# Reading a minibinder interface on an ATP-binding cassette domain

## The target and its site

The target is an ATP-binding cassette domain-containing protein from Pseudomonadota, and the chain shown may be only one domain of it. Domains of this family bind and hydrolyse ATP, typically to power transport across membranes. The binder is a minibinder of 63 residues. Every structure and every binding effect discussed here is computed; none has been measured.

Target sequence: MIEATHLYKHFGALTAVRDVSLRAADGRITGLLGPNGAGKSTTLRMLYTVLRPDAGDALIDGHSTVRSPLQAARRLGVLTHGAAIYPNLTARENILYFGALHGLTRAAARERAAELVGLLEMEEFADRRAKGFSQGERVKTALARALVHRPRNLVLDEPTNGLDVIAVRALRRLSRRPSLL

Starting binder sequence: MKRRRNEDEPPPVNLKDGVIMVLPLPLGMSLEDAKKEFKKKLKELVGDDDDDDYIDVYILRRR

A model of the two together, with the target as the first chain:
Amino acid sequence: MIEATHLYKHFGALTAVRDVSLRAADGRITGLLGPNGAGKSTTLRMLYTVLRPDAGDALIDGHSTVRSPLQAARRLGVLTHGAAIYPNLTARENILYFGALHGLTRAAARERAAELVGLLEMEEFADRRAKGFSQGERVKTALARALVHRPRNLVLDEPTNGLDVIAVRALRRLSRRPSLL
Amino acid sequence: MKRRRNEDEPPPVNLKDGVIMVLPLPLGMSLEDAKKEFKKKLKELVGDDDDDDYIDVYILRRR
């Protein structure tokens, strides 16, 4: 569960986020909607601990993004807008690198990456360098990377760009069998 | 159950447990219209087997 309570963020005289509260309850899909410039990106950056709020707090499975940012980040996977991945690494290497960043052993990261490559149907491109990937190939790689540490919570920032039917079906399969993963 | 890791390992992903999906929408849209548009986008992603009972919507406004 993701809970934001009275989030505020200022940049000089600009109030980027003013009194934002939301709840992404377990077993639900929560939409955060609004025009560009409404504070969506700034709100998300506070949830995934990149940006500290000026007031309020957010909890990821009860872990404060302010007081316990590493614990909160372990429970959250993020597919950012634009799906920035390392172009000089293969798709598999992008996933393995993030597995290591989240403290997975080399063996555990390899096993998990293989599972995600299968689930997201990445077999044909998993071992090619990401430079020159289609948008769909980049989104799948970024999604696999977001899932490598088995987070219970997920943020998808404008995922409709490049997310294909196969990746969506894989996400649906993950939601149906959480105890097996 | 498959092989257990140490207690620091996060649990498997469950998309029903806490999913935020962020979409750009026009200003001035009512909550009902915003929910309808969000459901339309979800159906484009996941197909027609969606149930409305699992969807919440929050609208941010410029100010």

The site centers on two target strands, R28 to G34 and N153 to D157. Both offer backbone groups for pairing and greasy side chains such as I29, L33, L154 and L156. Around them lie the glycine-rich loop from P35 to G39, a helix containing L171 and R172, and several charged residues, notably D26, R28 and R152.

In the starting model, the binder's first strand (residues 18–24) hydrogen-bonds through its backbone to both target strands. Its second strand (55–60) pairs with the I29 to L33 stretch, and its helix sets F38, L42 and L45 against the surface. Each mutant below is compared with the parent sequence, meaning the best design up to that point.

## 1. V13→S + Y54→D

This mutant changes two loop residues of the binder, V13 before the first strand and Y54 just before the second. It ranks about level with the parent sequence, which stays unchanged.

In the parent, V13 rests against target L147, R150 and P151, while Y54 covers I29 and pairs with it through the backbone. The model does not settle on a reliable placement for the mutant, so its new contacts cannot be read, and the level result has no structural explanation.

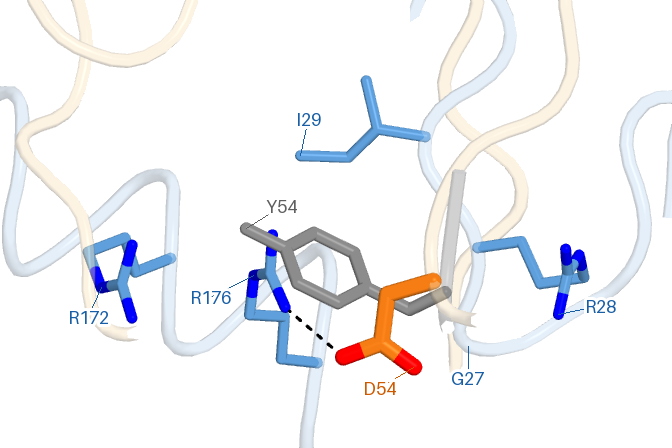
Close-up of Y54→D near target residues G27, R28, I29, R172 and R176, with the old side chain gray, the new one orange and the target blue. The close-ups each come from a single predicted structure, whose polar contacts are dashed; the text goes by what most predictions agree on, which may be fewer bonds.

## 2. D17→W + M21→V

Here the mutations fall at D17, in the loop leading into the first strand, and at M21, in the middle of that strand. The mutant scores above the parent sequence and replaces it.

D17 forms a salt bridge with target R152 but also sits close to D26, another negative charge. W17 instead spreads over L147, R152, L154, L171 and L181, and its backbone pairs with G27. V21 keeps the backbone bonds to T30 and L32 and the contact with L156, and adds P159. A large aromatic ring probably suits this greasy pocket better than a charged group does, though the two mutations arrive together and the gain cannot be divided between them.

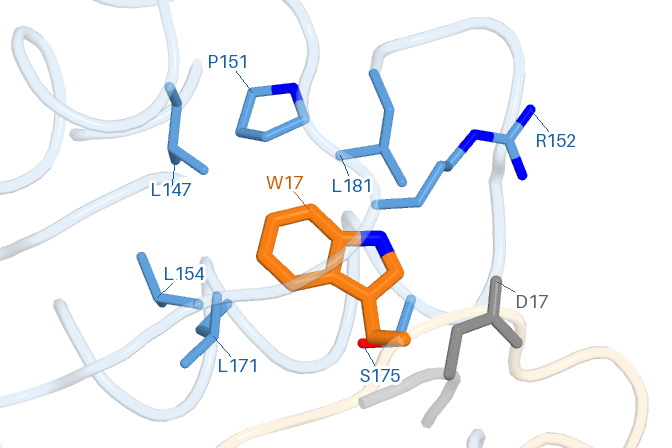
Close-up of D17→W with target residues L147, P151, R152, L154, L171, S175 and L181.

## 3. L45→Q

The single mutation is at L45, on the binder's helix. The modelled interaction is essentially as strong as before, and the parent sequence keeps its leucine.

L45 makes a greasy contact with target V168. Q45 turns to V165 instead, touching it and hydrogen-bonding to its backbone through the side chain. The new polar contact may roughly repay the lost greasy one.

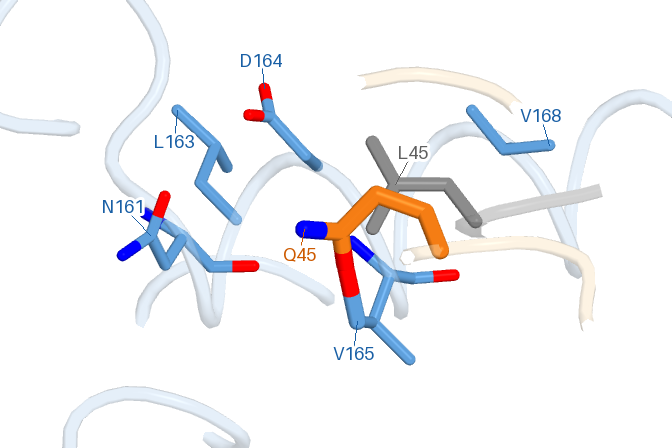
Close-up of L45→Q with target residues N161, L163, D164, V165 and V168.

## 4. G18→S + V19→L

Both mutations sit at the start of the first strand, where the binder enters the groove between the two target strands. Together they are predicted to strengthen binding, and both are carried forward.

G18 has no side chain and contributes only backbone bonds, to target R152, L154 and N153. S18 keeps the pairing with R152 and L154, still hydrogen-bonds to N153, and now touches A24. V19 is held by backbone pairing with T30; L19 adds a backbone bond to R28 and reaches I29, L154 and L156. The larger leucine plausibly covers more of the greasy surface, but the serine may contribute too.

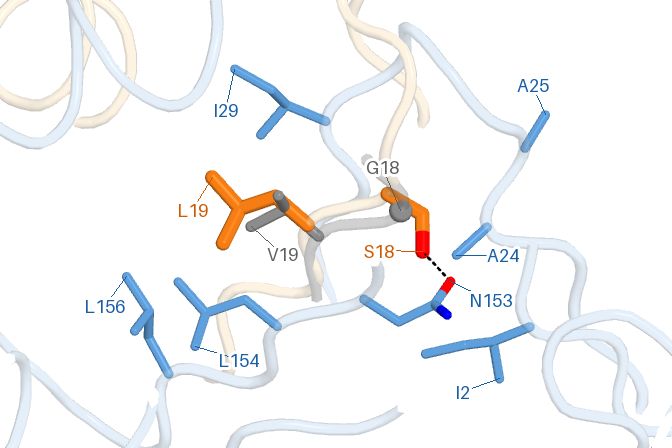
Close-up of G18→S and V19→L with target residues I2, A24, A25, I29, N153, L154 and L156.

## 5. S18→R + L23→H

This mutant alters both ends of the first strand, at S18 and L23. It ranks lower than the parent sequence and is set aside.

R18 forms salt bridges with target D26 and D61 and keeps a hydrogen bond to N153. It also lies close to R152, a like charge, and its backbone bond to that residue is gone. Nearby, W17 and L19 lose their backbone bonds to G27 and R28. H23 holds the same contacts as L23: pairing with L32 and G34, and touching L33. The new salt bridges perhaps fail to pay for the disturbed strand pairing, although the part played by L23→H remains unknown.

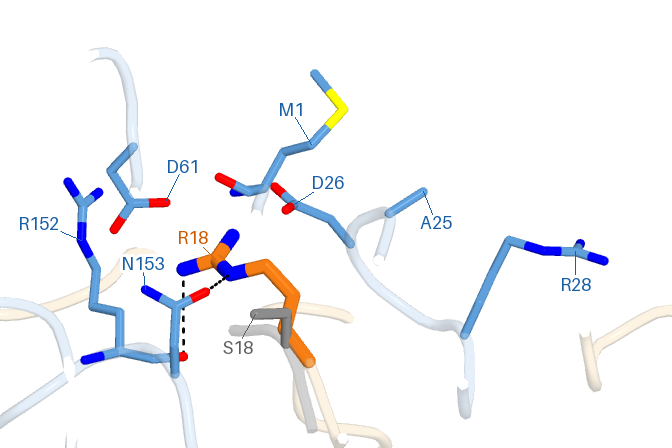
Close-up of S18→R with target residues M1, A25, D26, R28, D61, R152 and N153.

## 6. V21→A + Y54→H

One mutation is in the middle of the first strand, the other in the loop before the second. The modelled interaction gets weaker, so V21 and Y54 both remain.

A21 retains the backbone bonds to target T30 and L32 but no longer reaches P159. H54 likewise keeps its backbone pairing with I29 while losing the side-chain contact with it. Less greasy surface is buried at both positions, which may account for the drop; which loss matters more is not resolved.

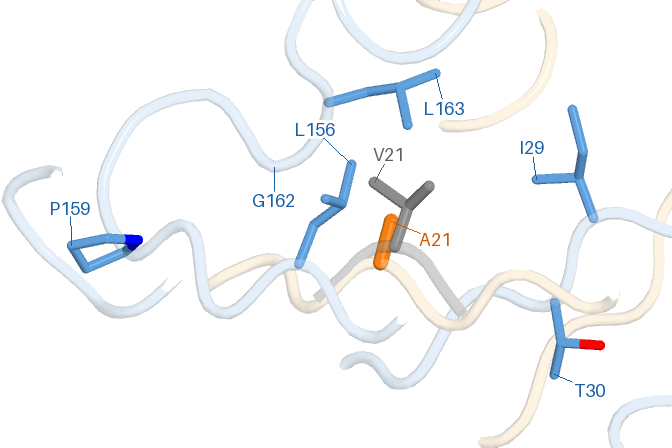
Close-up of V21→A with target residues I29, T30, L156, P159, G162 and L163.

## 7. W17→F + L45→Y

The tryptophan before the first strand and the helix leucine at 45 change together. The score hardly moves, and the parent sequence stands.

F17 keeps the backbone bond to target G27 and the contacts with L147 and R152. It gives up L154 and L181 and picks up L171. Y45 leaves L163 and V168 for V165. A second aromatic ring seems able to fill much the same pocket, though a small cost at one position could be hidden by a gain at the other.

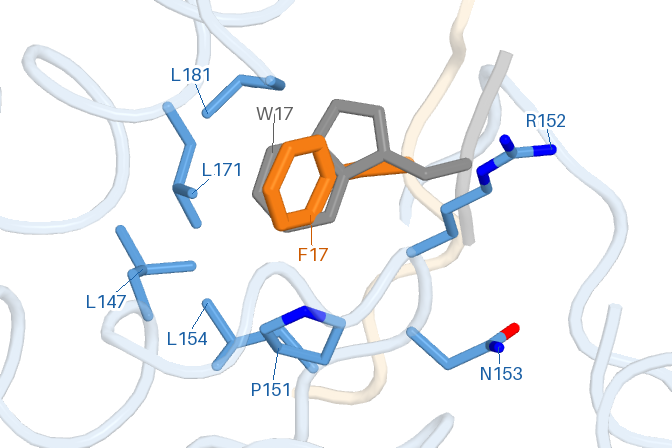
Close-up of W17→F with target residues L147, P151, R152, N153, L154, L171 and L181.

## 8. L25→I

A lone mutation swaps one greasy residue for another of equal size in the loop just after the first strand. The mutant ranks higher than the parent sequence, and I25 is kept.

Both versions touch target L33, G34 and P35, and both pair with G34 through the backbone. Elsewhere, V46 exchanges its contact with I29 for a backbone hydrogen bond to R172. Since this is the only mutation, the predicted gain belongs to it, but the contacts do not show why.

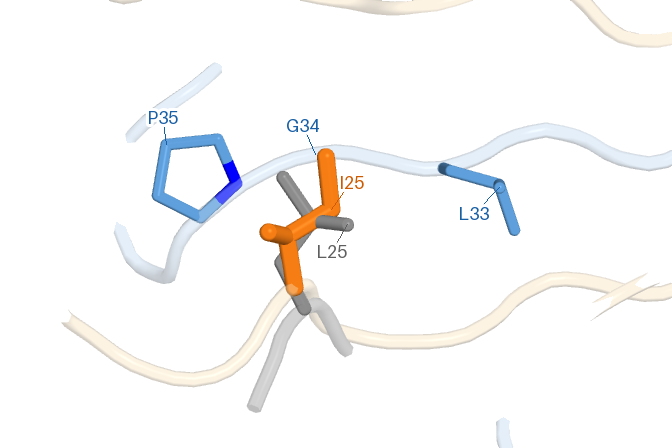
Close-up of L25→I with target residues L33, G34 and P35.

## 9. P12→D + P24→V

Two prolines are replaced, one in the loop well before the first strand and one at that strand's end. The result is a draw with the parent sequence, which retains both prolines.

Position 12 has no lasting contact with the target in either version. P24 touches target E158; V24 does so too and adds P35 and N36, while the neighboring V22 gains D157. These extra contacts bring no visible benefit, and nothing in the model explains why.

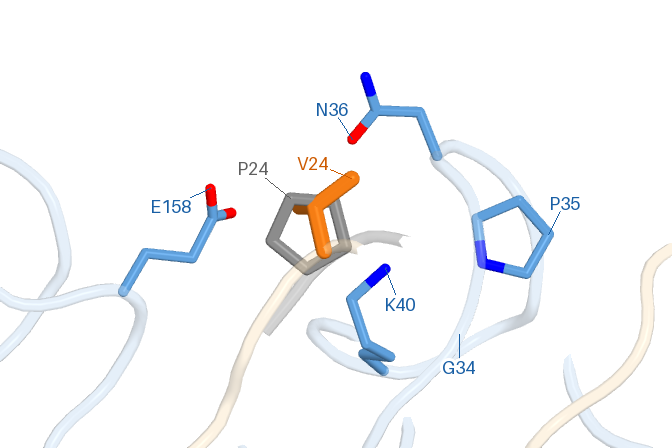
Close-up of P24→V with target residues G34, P35, N36, K40 and E158.

## 10. K16→R + S18→D

The mutations lie on either side of W17, where the loop becomes the first strand. This mutant is predicted to weaken binding, and neither change is retained.

K16 only grazes target D26 and G27; R16 only grazes R152 and S175. D18 hydrogen-bonds through its side chain to the backbone of M1 and I2 and keeps the strand pairing, but it loses the bond to N153 and sits near D26. W17 also loses its contact with L154. Like charges facing each other, arginine by R152 and aspartate by D26, are a likely part of the penalty.

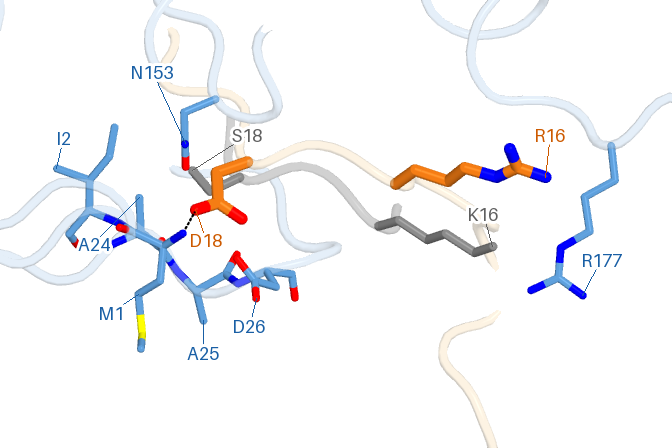
Close-up of S18→D and K16→R with target residues M1, I2, A24, A25, D26, N153 and R177.

## 11. K16→D + I20→M

Position 16 changes again, this time alongside I20 inside the first strand. The mutant scores above the parent sequence and takes its place.

D16 forms a salt bridge with target R152, where K16 had only a glancing touch on D26 and G27. M20 keeps the backbone bonds to L154 and L156 and the contact with V155; it lets go of I2 and A24 and gains L32. An acid facing R152 is a sensible charge match and may explain some of the gain, but the methionine's share cannot be separated out.

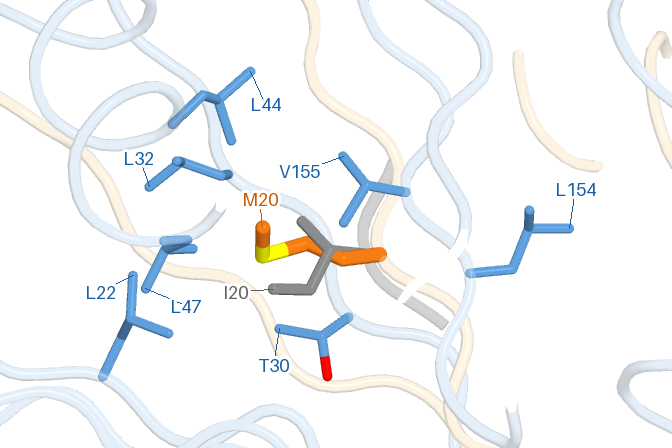
Close-up of I20→M with target residues L22, T30, L32, L44, L47, L154 and V155.

## 12. D50→V

The only mutation falls in the run of aspartates linking the helix to the second strand. With it, the modelled interaction gets stronger, and V50 joins the parent sequence.

D50 has no steady partner on the target, whereas V50 rests against I29. Y54 gives up its own side-chain contact with I29 but stays paired through the backbone, and I55 gains a backbone bond to R28. Placing a greasy side chain beside a greasy target residue is a reasonable explanation for the improvement.

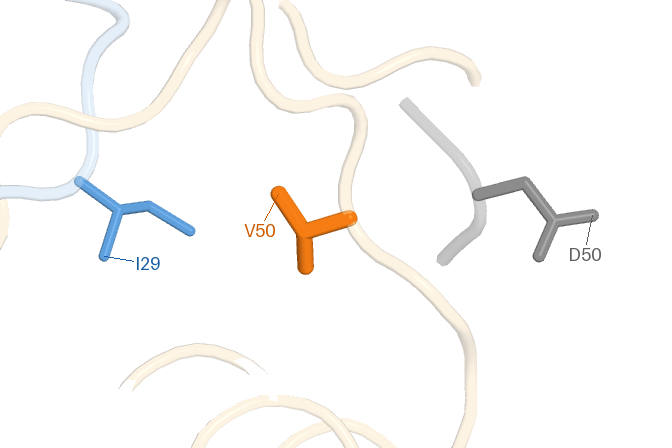
Close-up of D50→V beside target residue I29, with the old binder laid onto the new pose.

## 13. L19→M + V22→F

Both mutations exchange greasy residues within the first strand. The mutant falls far below the parent sequence, which is left as it was.

M19 keeps its backbone bonds to target R28 and T30 but loses contact with L154. F22 retains L32, K40 and L44, adds V155, and pairs as before with L156 and E158. Between them, M20 shifts from L32 and V155 to A24 and L47. The bulky phenylalanine may crowd its neighbors, but the contact changes look modest beside so large a drop, and the mutations are not tested apart.

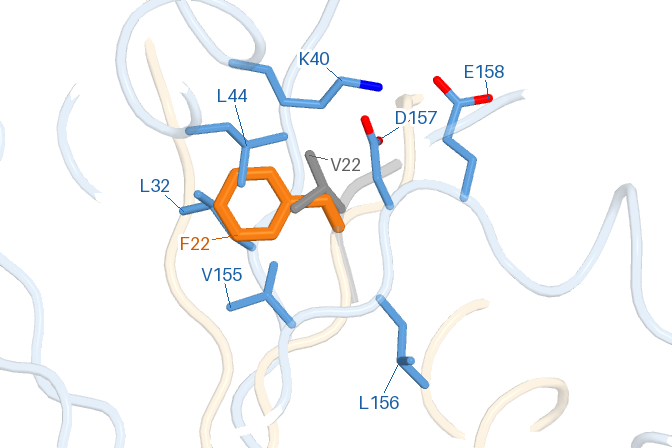
Close-up of V22→F with target residues L32, K40, L44, V155, L156, D157 and E158.

## 14. V46→F + I55→V

This mutant enlarges a helix residue and trims the first residue of the second strand. It scores on a par with the parent sequence, so V46 and I55 stay.

V46 offers target R172 a backbone hydrogen bond; F46 instead lays its ring against L171 and R172. I55 has a backbone bond to R28, which V55 reduces to a light touch on R28 and I29. The added greasy contact and the lost hydrogen bonds may simply offset each other.

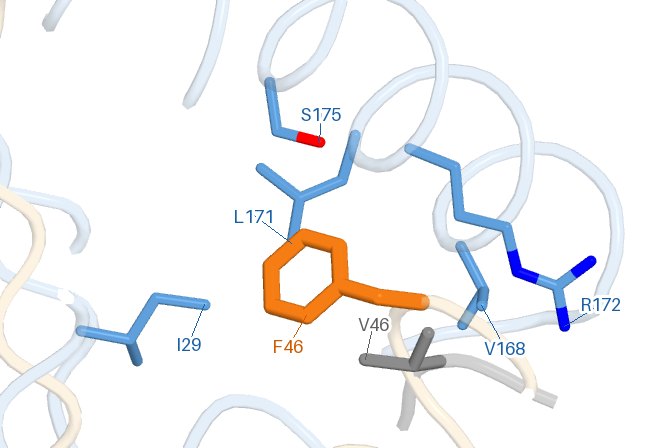
Close-up of V46→F with target residues I29, V168, L171, R172 and S175.

## 15. P12→L + L23→M

The last pair joins the early loop to the far half of the first strand. Predicted binding is about the same, and neither mutation is adopted.

L12 reaches target I29 and R172, where P12 touches nothing steadily. M23 keeps its backbone bonds to L32 and G34 but loses the contact with L33. Away from the mutations, D49 gains a salt bridge with R172, while F38 loses I29 and T30. Gains and losses appear to balance.

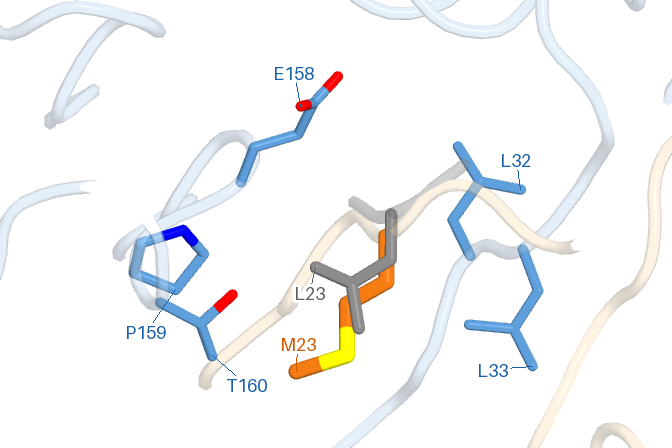
Close-up of L23→M with target residues L32, L33, E158, P159 and T160.

## The overall best design

The best design is the twelfth mutant, predicted to bind far more strongly than the starting sequence. It carries D16, W17, S18, L19, M20, V21, I25 and V50.

Final binder sequence: MKRRRNEDEPPPVNLDWSLMVVLPIPLGMSLEDAKKEFKKKLKELVGDDVDDDYIDVYILRRR

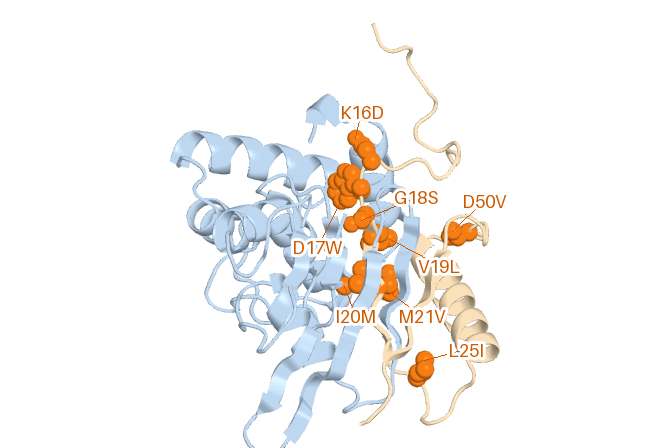
The whole final complex, with the target pale blue, the binder pale orange and the side chains that differ from the start shown as orange spheres.

## What this target wants from a binder

The predictions favor a binder strand that pairs through its backbone with both target strands, and residues 16 to 25 carry most of that work. Position 17 favors a large aromatic: tryptophan came in with a gain, and phenylalanine held level. Position 16 appears to suit an acid facing target R152, while arginine there was part of a weaker mutant. Position 18 is best kept small and uncharged, since arginine and aspartate both appeared in losing pairs.

Within the strand, leucine at 19, methionine at 20 and valine at 21 all belong to the best design, though each arrived with a partner. Shrinking 21 to alanine or enlarging 22 to phenylalanine looks risky, with the same caveat. The clearest lessons come from single mutations: isoleucine beats leucine at 25, for reasons the contacts do not reveal, and valine beats aspartate at 50, beside target I29.

Other positions are more forgiving. Position 45 accepts leucine or glutamine, and tyrosine held level in a pair; changes at 12 brought no gain. In the second strand, D56 forms a salt bridge with target R28, and Y58 and L60 cover greasy surface; these were never varied, so keeping them is prudent rather than proven. Above all, the predictions favor matching greasy side chains to the strands and opposite charges to the rim, and avoiding like charges near D26 and R152.